Q: The target is a Single Cache domain-containing protein from Campylobacterales, possibly just one domain of it: MSNLFKFMIILLLNITFLNAESTPAQAKELVEKGVEFCKKVGVEACVEEFNKPESKFVKDDLYIWANDFDGIITAHPKKPLKGKNLYRYKDKAGNQLFKNCIEKVKTQGSGWVDYVWEHPTNGEQTLKTSFVIGIGKDQLIGAGVYK

The starting minibinder is: QEEEFEGLTEEELFEKAAEELLEMVEINFPEEDEEILEDIVEVLIDQVLYYFRIELQADIIDFLLDRLKEKYPDDADVFDNLRDKFRERIREQQ

Predicted starting complex, target first:
Amino acid sequence: MSNLFKFMIILLLNITFLNAESTPAQAKELVEKGVEFCKKVGVEACVEEFNKPESKFVKDDLYIWANDFDGIITAHPKKPLKGKNLYRYKDKAGNQLFKNCIEKVKTQGSGWVDYVWEHPTNGEQTLKTSFVIGIGKDQLIGAGVYK
Amino acid sequence: QEEEFEGLTEEELFEKAAEELLEMVEINFPEEDEEILEDIVEVLIDQVLYYFRIELQADIIDFLLDRLKEKYPDDADVFDNLRDKFRERIREQQ
């Protein structure tokens, strides 16, 4: 780990970032509430809400993200990813995480997908698992927890 | 704090960031589509920027994109487009 990464970890030692860790059950519940919201307001409106940095579906490290079945990001409240085609994106471990999410939803309707992603508190590439589920005709939403 | 970054100068931090970026770009390098390359490299640069203060971001962005142009000269237009995108983003944040 570089000295820059060590410095960031040291700065975080005096905070209780572990108190903000979400559970898999909380992530799945958030996604299920997201689906209910989409049924109420429609897919376009719910995805717009999920994309807001101050979305009511954002709680510390837990948030809803979305992409369509072409791999184009349609919502991400933590990074300016909307509109980017990440279908072929490989995480640090070599997983094509967005492709894998699309395949999970197309074959099973919903489920868990493992990958590596930036932790919102410390910026480190961290093991993550997300519950994903389809919304509308050709999109999915997900929310994940870090290990 | 920043004074506790032992043994690393600004130049050394820039070089380390470039090394990490080039590794991830090689892992992700698509053969087929410049638009997909641009989107992926943008994400990778954003991941590197997390480790740099706002005051250094314009400098580190230029440094990283210059190194990418050196390694992948055939894709220089992709990296020039990204430079314009990041310069606009930084302008909007000020």

A: All structures and effects discussed here come from a prediction model, and real binding may differ.

Q: What does Y50F, in the binder's second helix, do?

A: It is predicted to be helpful and becomes the incumbent. The starting design has no reliable placement on the target, whereas Phe50 rests against target Asn122 and Gly123. Losing the hydroxyl may make the ring easier to bury there.

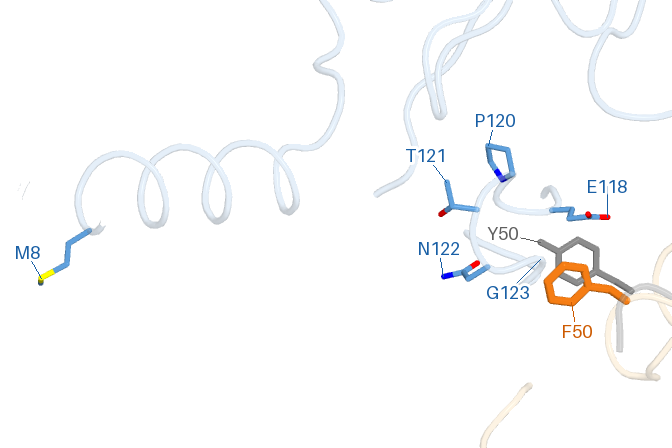
Y50F near target Glu118, Pro120, Asn122 and Gly123, with the old side chain gray, the new one orange and target residues blue. Each close-up shows one of several predicted models, with close polar atoms joined by dashes; a bond that most other predictions lack is treated as absent in the text.

Q: What about P30S, in a loop?

A: This is predicted to boost binding and is kept. Pro30 grazes target Arg88, while Ser30 makes no lasting contact. The binder shifts, bringing its Met24, Val43 and Leu44 against target Asp91, Leu81 and Tyr89 respectively, although its Asp46 loses a salt bridge to target Lys79. A more flexible loop may allow this repositioning.

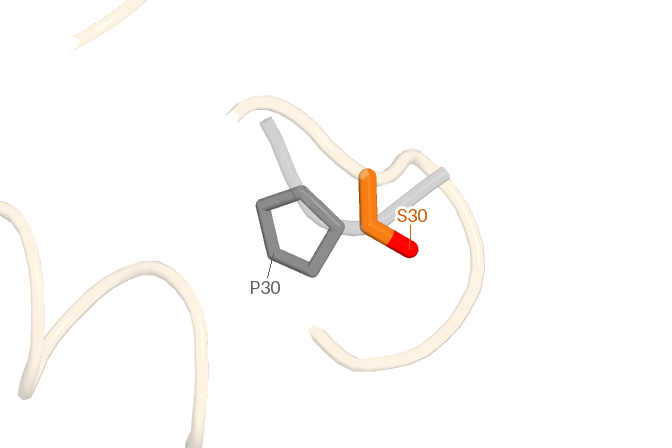
P30S, with the old binder laid onto the new pose and no target residue close enough to draw.

Q: And F52Q, in the second helix?

A: It is predicted to be severely damaging and is dropped. Phe52 has no consistent contact with the target, yet the variant cannot be placed reliably. Contacts do not explain this; the ring may support the binder's own fold.

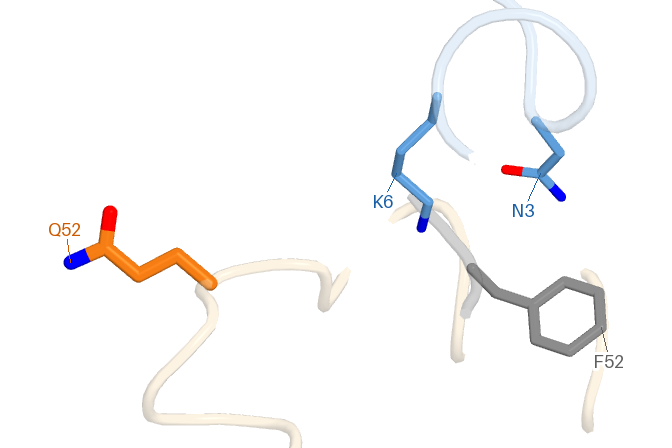
F52Q overlaid on the earlier pose, near target Asn3 and Lys6.

Q: How do N28D and Q47Y fare together?

A: The pair is computed to be very unfavorable, so the incumbent stays. Asn28, in the first helix, lies against target Lys90 and hydrogen-bonds to its backbone, while Gln47, in the second, hydrogen-bonds to target Tyr89. The variant's position is uncertain. Aspartate lacks asparagine's hydrogen-bond donor and tyrosine is bulkier than glutamine, so either could be responsible.

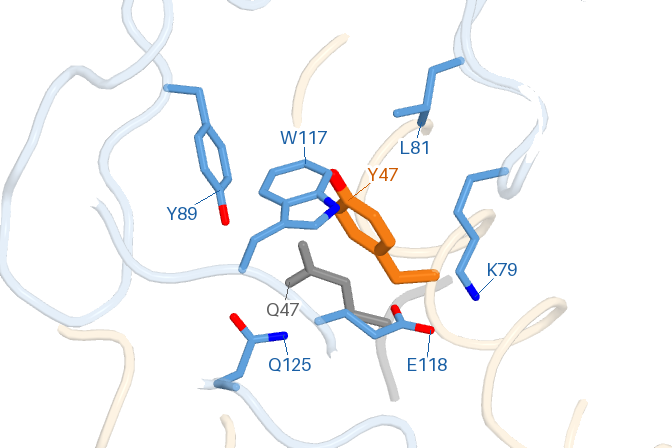
Q47Y overlaid on the earlier pose, near target Leu81, Tyr89, Trp117 and Gln125.

Q: What happens with D46N in the second helix and R53E in the following loop?

A: They are predicted to diminish binding and are not kept. The backbone of Asp46 hydrogen-bonds to target Lys79, whereas Asn46 only brushes Lys79 and Pro80. Glu53 lacks Arg53's faint contact with target Asn3. The binder also shifts, parting its Leu44 from target Tyr89. Neither substitution can be blamed individually.

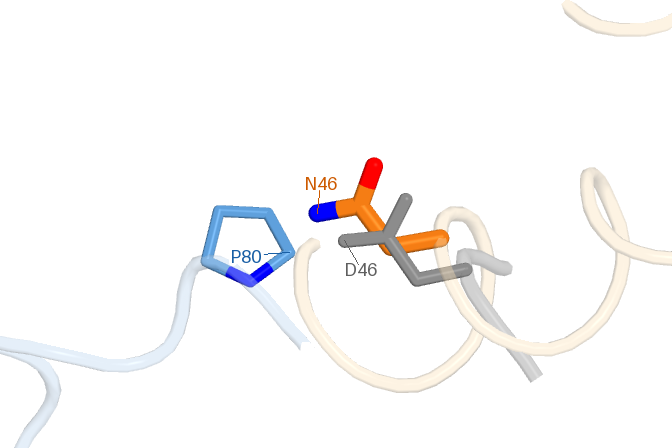
D46N beside target Pro80.

Q: And V43I with D46S, both in the second helix?

A: This combination is predicted to be harmful and is discarded. In the incumbent, Val43 nestles against target Leu81 and Leu86, and Asp46 has its backbone bond to target Lys79. The variant finds no dependable placement. Isoleucine might crowd the leucines, but serine could equally be the cause.

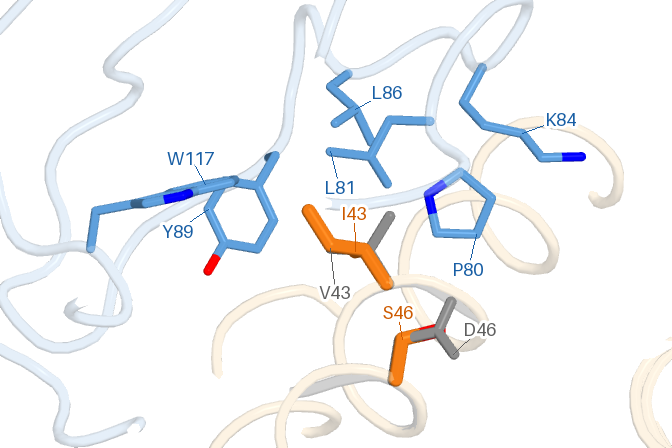
V43I and D46S near target Pro80, Leu81, Lys84, Leu86 and Tyr89.

Q: What comes of I40F with Y51W, along that same helix?

A: Together they are predicted to be highly damaging, and the incumbent stands. Ile40 sits against target Tyr89, and Tyr51 hydrogen-bonds to the backbone of target Gly123. With both enlarged, the model cannot settle on a pose. One or both rings may be too bulky.

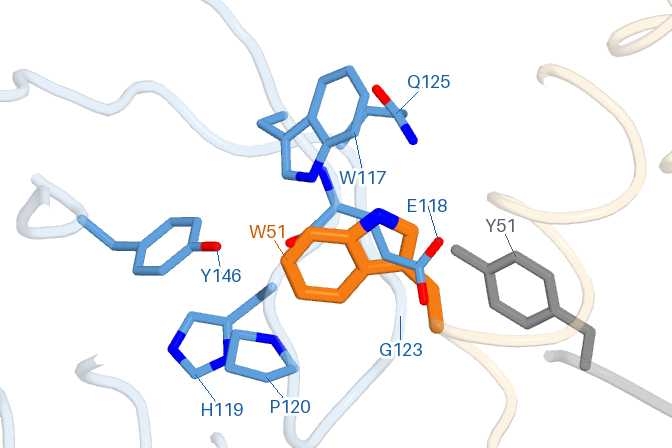
Y51W overlaid on the earlier pose, near target Glu118, Pro120, Gly123 and Gln125.

Q: What does E42K do in the second helix?

A: It is predicted to diminish binding sharply and is rejected. Glu42 lies along target Lys84 and forms a salt bridge with it, while the variant has no trustworthy pose. Repulsion between the two lysines is a likely reason.

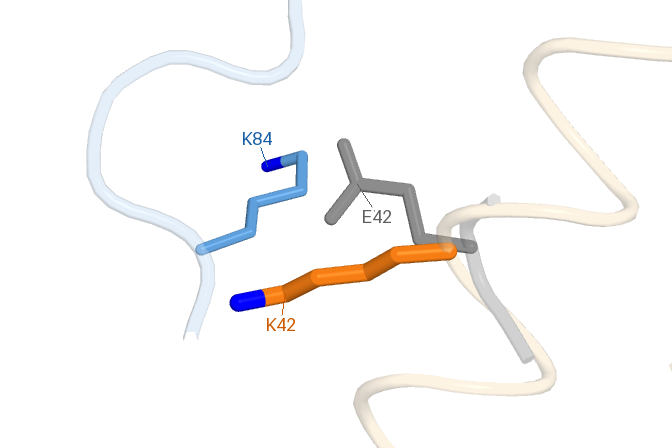
E42K overlaid on the earlier pose, beside target Lys84.

Q: How about E6Q, in the binder's opening loop?

A: The substitution is predicted to be harmless but no improvement, so it is not adopted. Neither side chain holds a contact with the target. The pose shifts and binder Glu32 gains a salt bridge with target Arg88, without a net benefit.

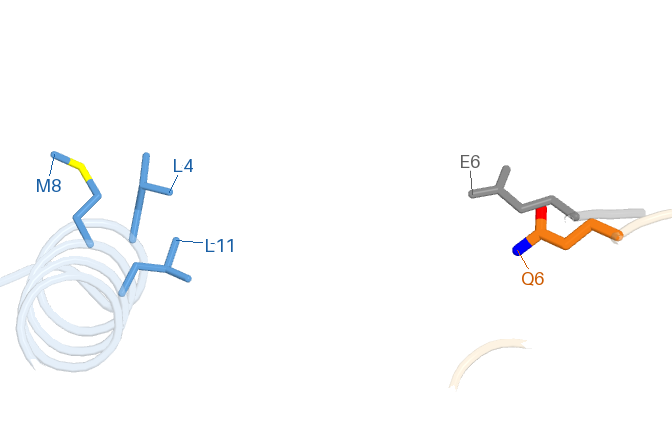
E6Q with target Leu4, Met8 and Leu11.

Q: What about Q1E at the chain's start, with M24R in the first helix?

A: The pair is predicted to be advantageous and becomes the incumbent. Position 1 stays out of contact. Met24 rests on target Asp91 and Lys92; Arg24 keeps the Lys92 contact and hydrogen-bonds to target Tyr89. Binder Glu20 also gains a salt bridge with Lys92. Arginine's long stem and polar tip seem suited here, but this trial does not isolate its effect.

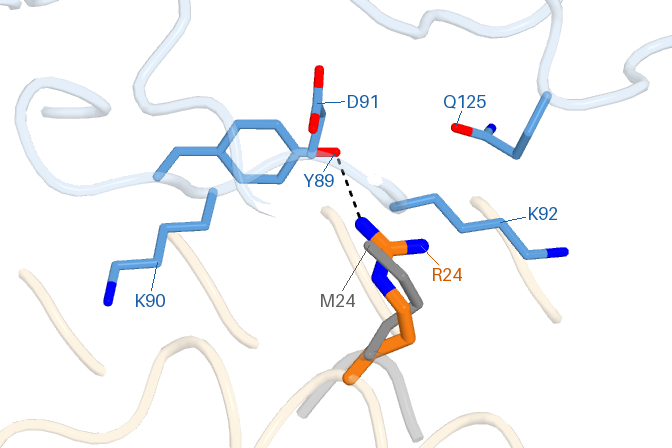
M24R near target Tyr89, Asp91 and Lys92.

Q: And N28W, in the same helix?

A: It is computed to be strongly unfavorable and is dropped. The variant has no reliable placement to replace Asn28's close fit and backbone hydrogen bond at target Lys90. Together with the earlier pair containing N28D, this suggests the site favors a small, neutral amide.

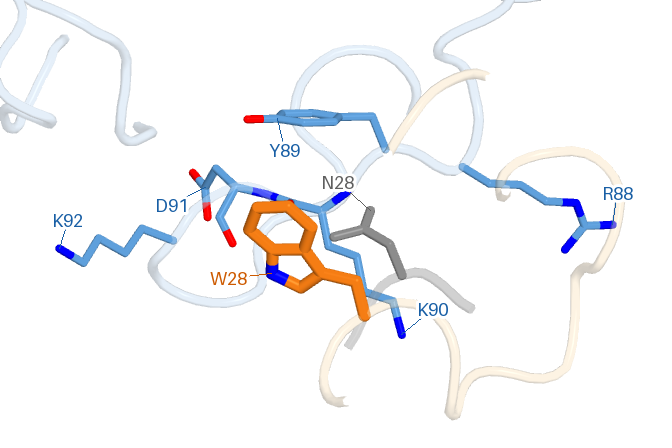
N28W overlaid on the earlier pose, near target Tyr89, Lys90 and Asp91.

Q: What does L37D do, in the loop before the second helix?

A: It is predicted to boost binding greatly and is carried forward. Leu37 has no lasting target contact, and Asp37 only skims target Arg88. Binder Val43 gains contact with target Tyr89, while binder Arg89 comes near the similarly charged target Lys84. These changes hardly explain so large a gain. Aspartate may suit the positive surface nearby, or stabilize the start of the helix.

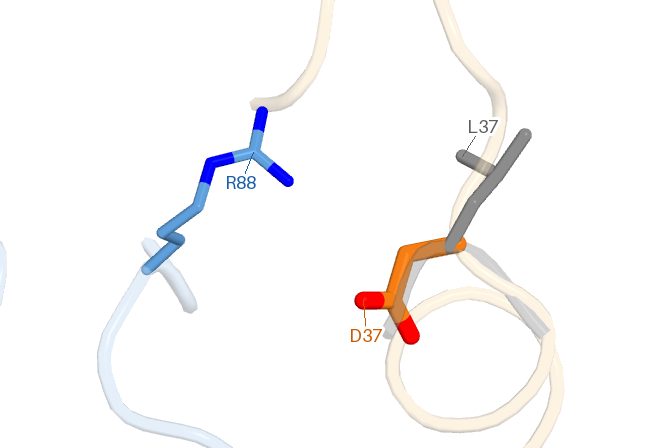
L37D beside target Arg88.

Q: How do I40M and D46E fare, both in the second helix?

A: They are predicted to be harmful, leaving the incumbent in place. Met40 meets target Arg88 and Tyr89 as Ile40 does, and Glu46 extends Asp46's light touch on target Lys79 and Pro80 to Leu81. Binder Glu34 gains a salt bridge with target Arg88, and binder Val43 reaches target Lys84. However, binder Asp39 loses its hydrogen bond to the backbone of target Asn85, which may outweigh those gains.

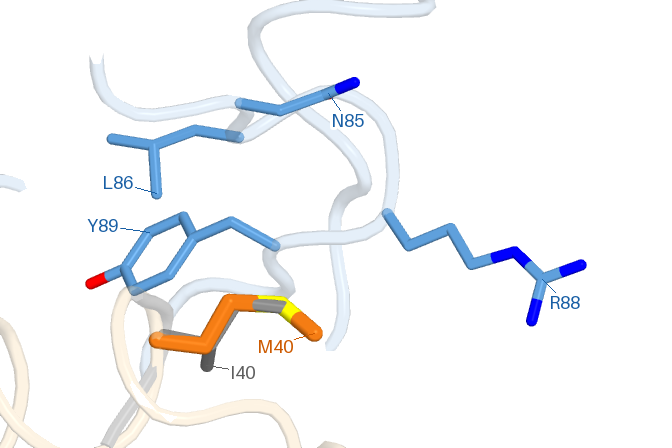
I40M near target Asn85, Leu86, Arg88 and Tyr89.

Q: What about Y51R, in that helix too?

A: It is predicted to be tolerated, with no real gain, and the incumbent stays. Tyr51's hydrogen bond to the backbone of target Gly123 gives way to simple contact from Arg51. Binder Phe50 moves from target Asn122 to Lys79 and Glu118. Binder Asp46 nears that same negative Glu118, and binder Glu20 loses its bridge to target Lys92. The changes appear to cancel.

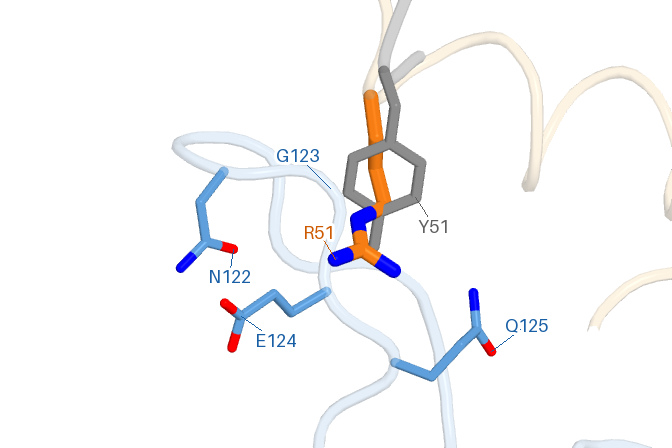
Y51R near target Asn122, Gly123, Glu124 and Gln125.

Q: And the reversion R24M?

A: This is computed to be about neutral, so Arg24 remains. Met24 again rests on target Asp91 and Lys92. The hydrogen bond to target Tyr89 disappears, as do binder Glu20's salt bridge and binder Val43's contact with Tyr89, but binder Arg89 also leaves target Lys84. Either long side chain seems to serve, so arginine cannot simply be credited with the earlier gain.

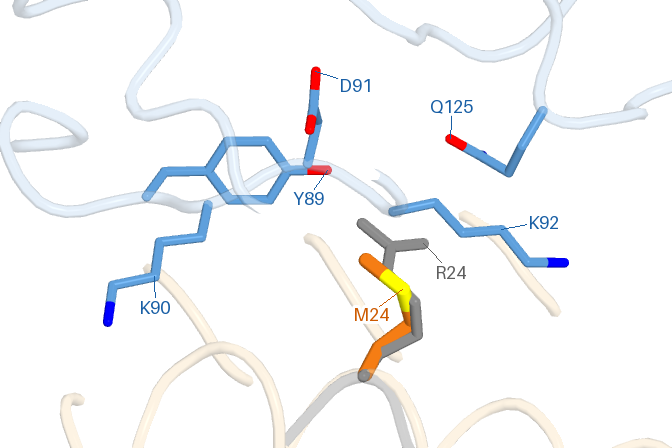
R24M near target Tyr89, Asp91 and Lys92.

Q: What happens when Y51R joins A58P in the third helix and N81S in the fourth?

A: The combination is predicted to be helpful and becomes the incumbent. In place of Tyr51's hydrogen bond, Arg51 lies against target Gly123 and Glu124, forming a salt bridge with the latter. Binder Phe50 trades target Asn122 for Glu118, and binder Val43 trades target Tyr89 for Lys84. Binder Arg89 moves away from Lys84, though binder Glu4 approaches the negative Glu124. Positions 58 and 81 make no lasting contact before or after. Since Y51R alone is neutral, one or both probably contribute indirectly.

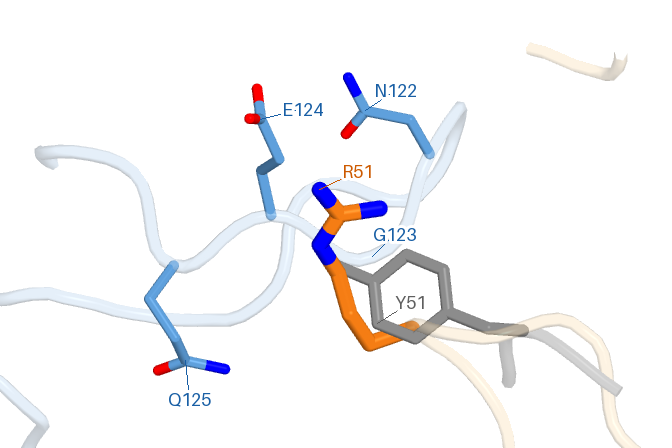
Y51R with target Asn122, Gly123, Glu124 and Gln125.

Q: What does E42Y do?

A: It is predicted to be tolerated without advantage and is not adopted. Tyr42 keeps Glu42's contact with target Lys84 but gives up the salt bridge. Binder Val43 loses touch with Lys84, while binder Asp46 bridges to target Lys79 and nears the negative target Glu118. The Glu42 bridge thus looks dispensable, suggesting that the trouble with E42K is the added positive charge.

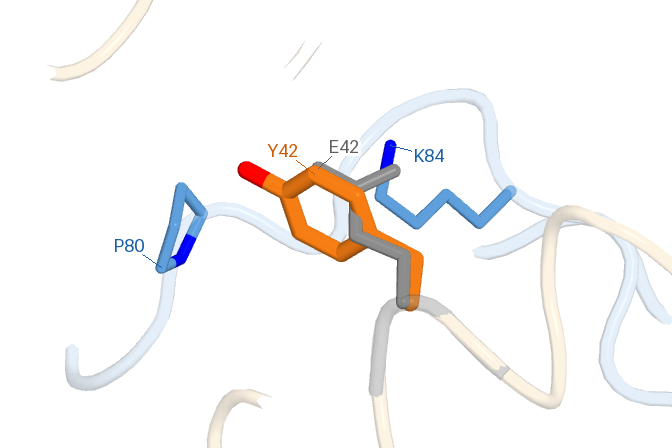
E42Y near target Pro80 and Lys84.

Q: Which design is best overall?

A: The incumbent carrying Q1E, M24R, P30S, L37D, Y50F, Y51R, A58P and N81S. It is predicted to bind far better than the start, with a confidently modelled interface.

Its sequence is: EEEEFEGLTEEELFEKAAEELLERVEINFSEEDEEIDEDIVEVLIDQVLFRFRIELQPDIIDFLLDRLKEKYPDDADVFDSLRDKFRERIREQQ

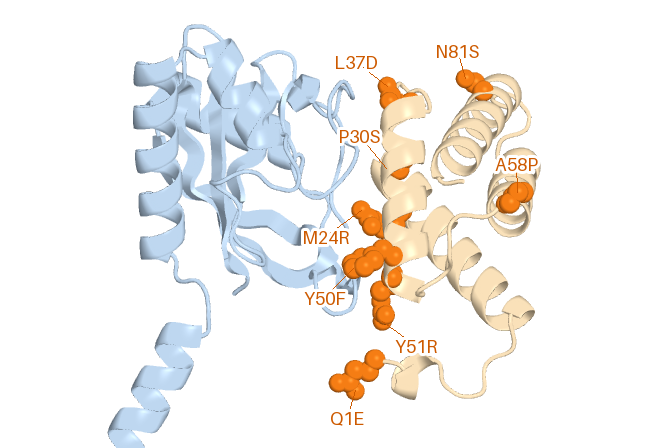
The final complex, with the target pale blue, the binder pale orange and side chains that differ from the start as orange spheres.

Q: What does this target want from a binder?

A: The predictions favor two helices meeting the target's lysine-rich loop region and its stretch from Glu118 to Glu124.

On the first helix, they favor Asn28 for the backbone of target Lys90, and a long side chain, arginine or methionine, at position 24. That residue and binder Ile27 lie against target Lys92. Acidic binder residues complement the lysines: Glu20 pairs with Lys92 and, from the following loop, Glu34 with Lys90. Serine at 30 and especially aspartate at 37 are favored in that loop despite little direct contact.

On the second helix, Ile40 and Val43 supply compact hydrophobic surfaces, the former for target Arg88 and Tyr89, the latter for target Lys84 and Leu86. Binder Asp39 hydrogen-bonds to the backbone of target Asn85, and binder Gln47 to Tyr89. Position 42 accepts glutamate or tyrosine beside Lys84. Phenylalanine is preferred to tyrosine at 50, against target Glu118, Pro120 and Gly123. Arg51 pairs with target Glu124, though its predicted benefit appears only alongside Pro58 and Ser81.

The predictions argue against lysine at 42, tryptophan at 28 and glutamine in place of Phe52. Replacing Ile40, Val43, Asp46 or Gln47 also looks risky, although that evidence comes only from paired substitutions.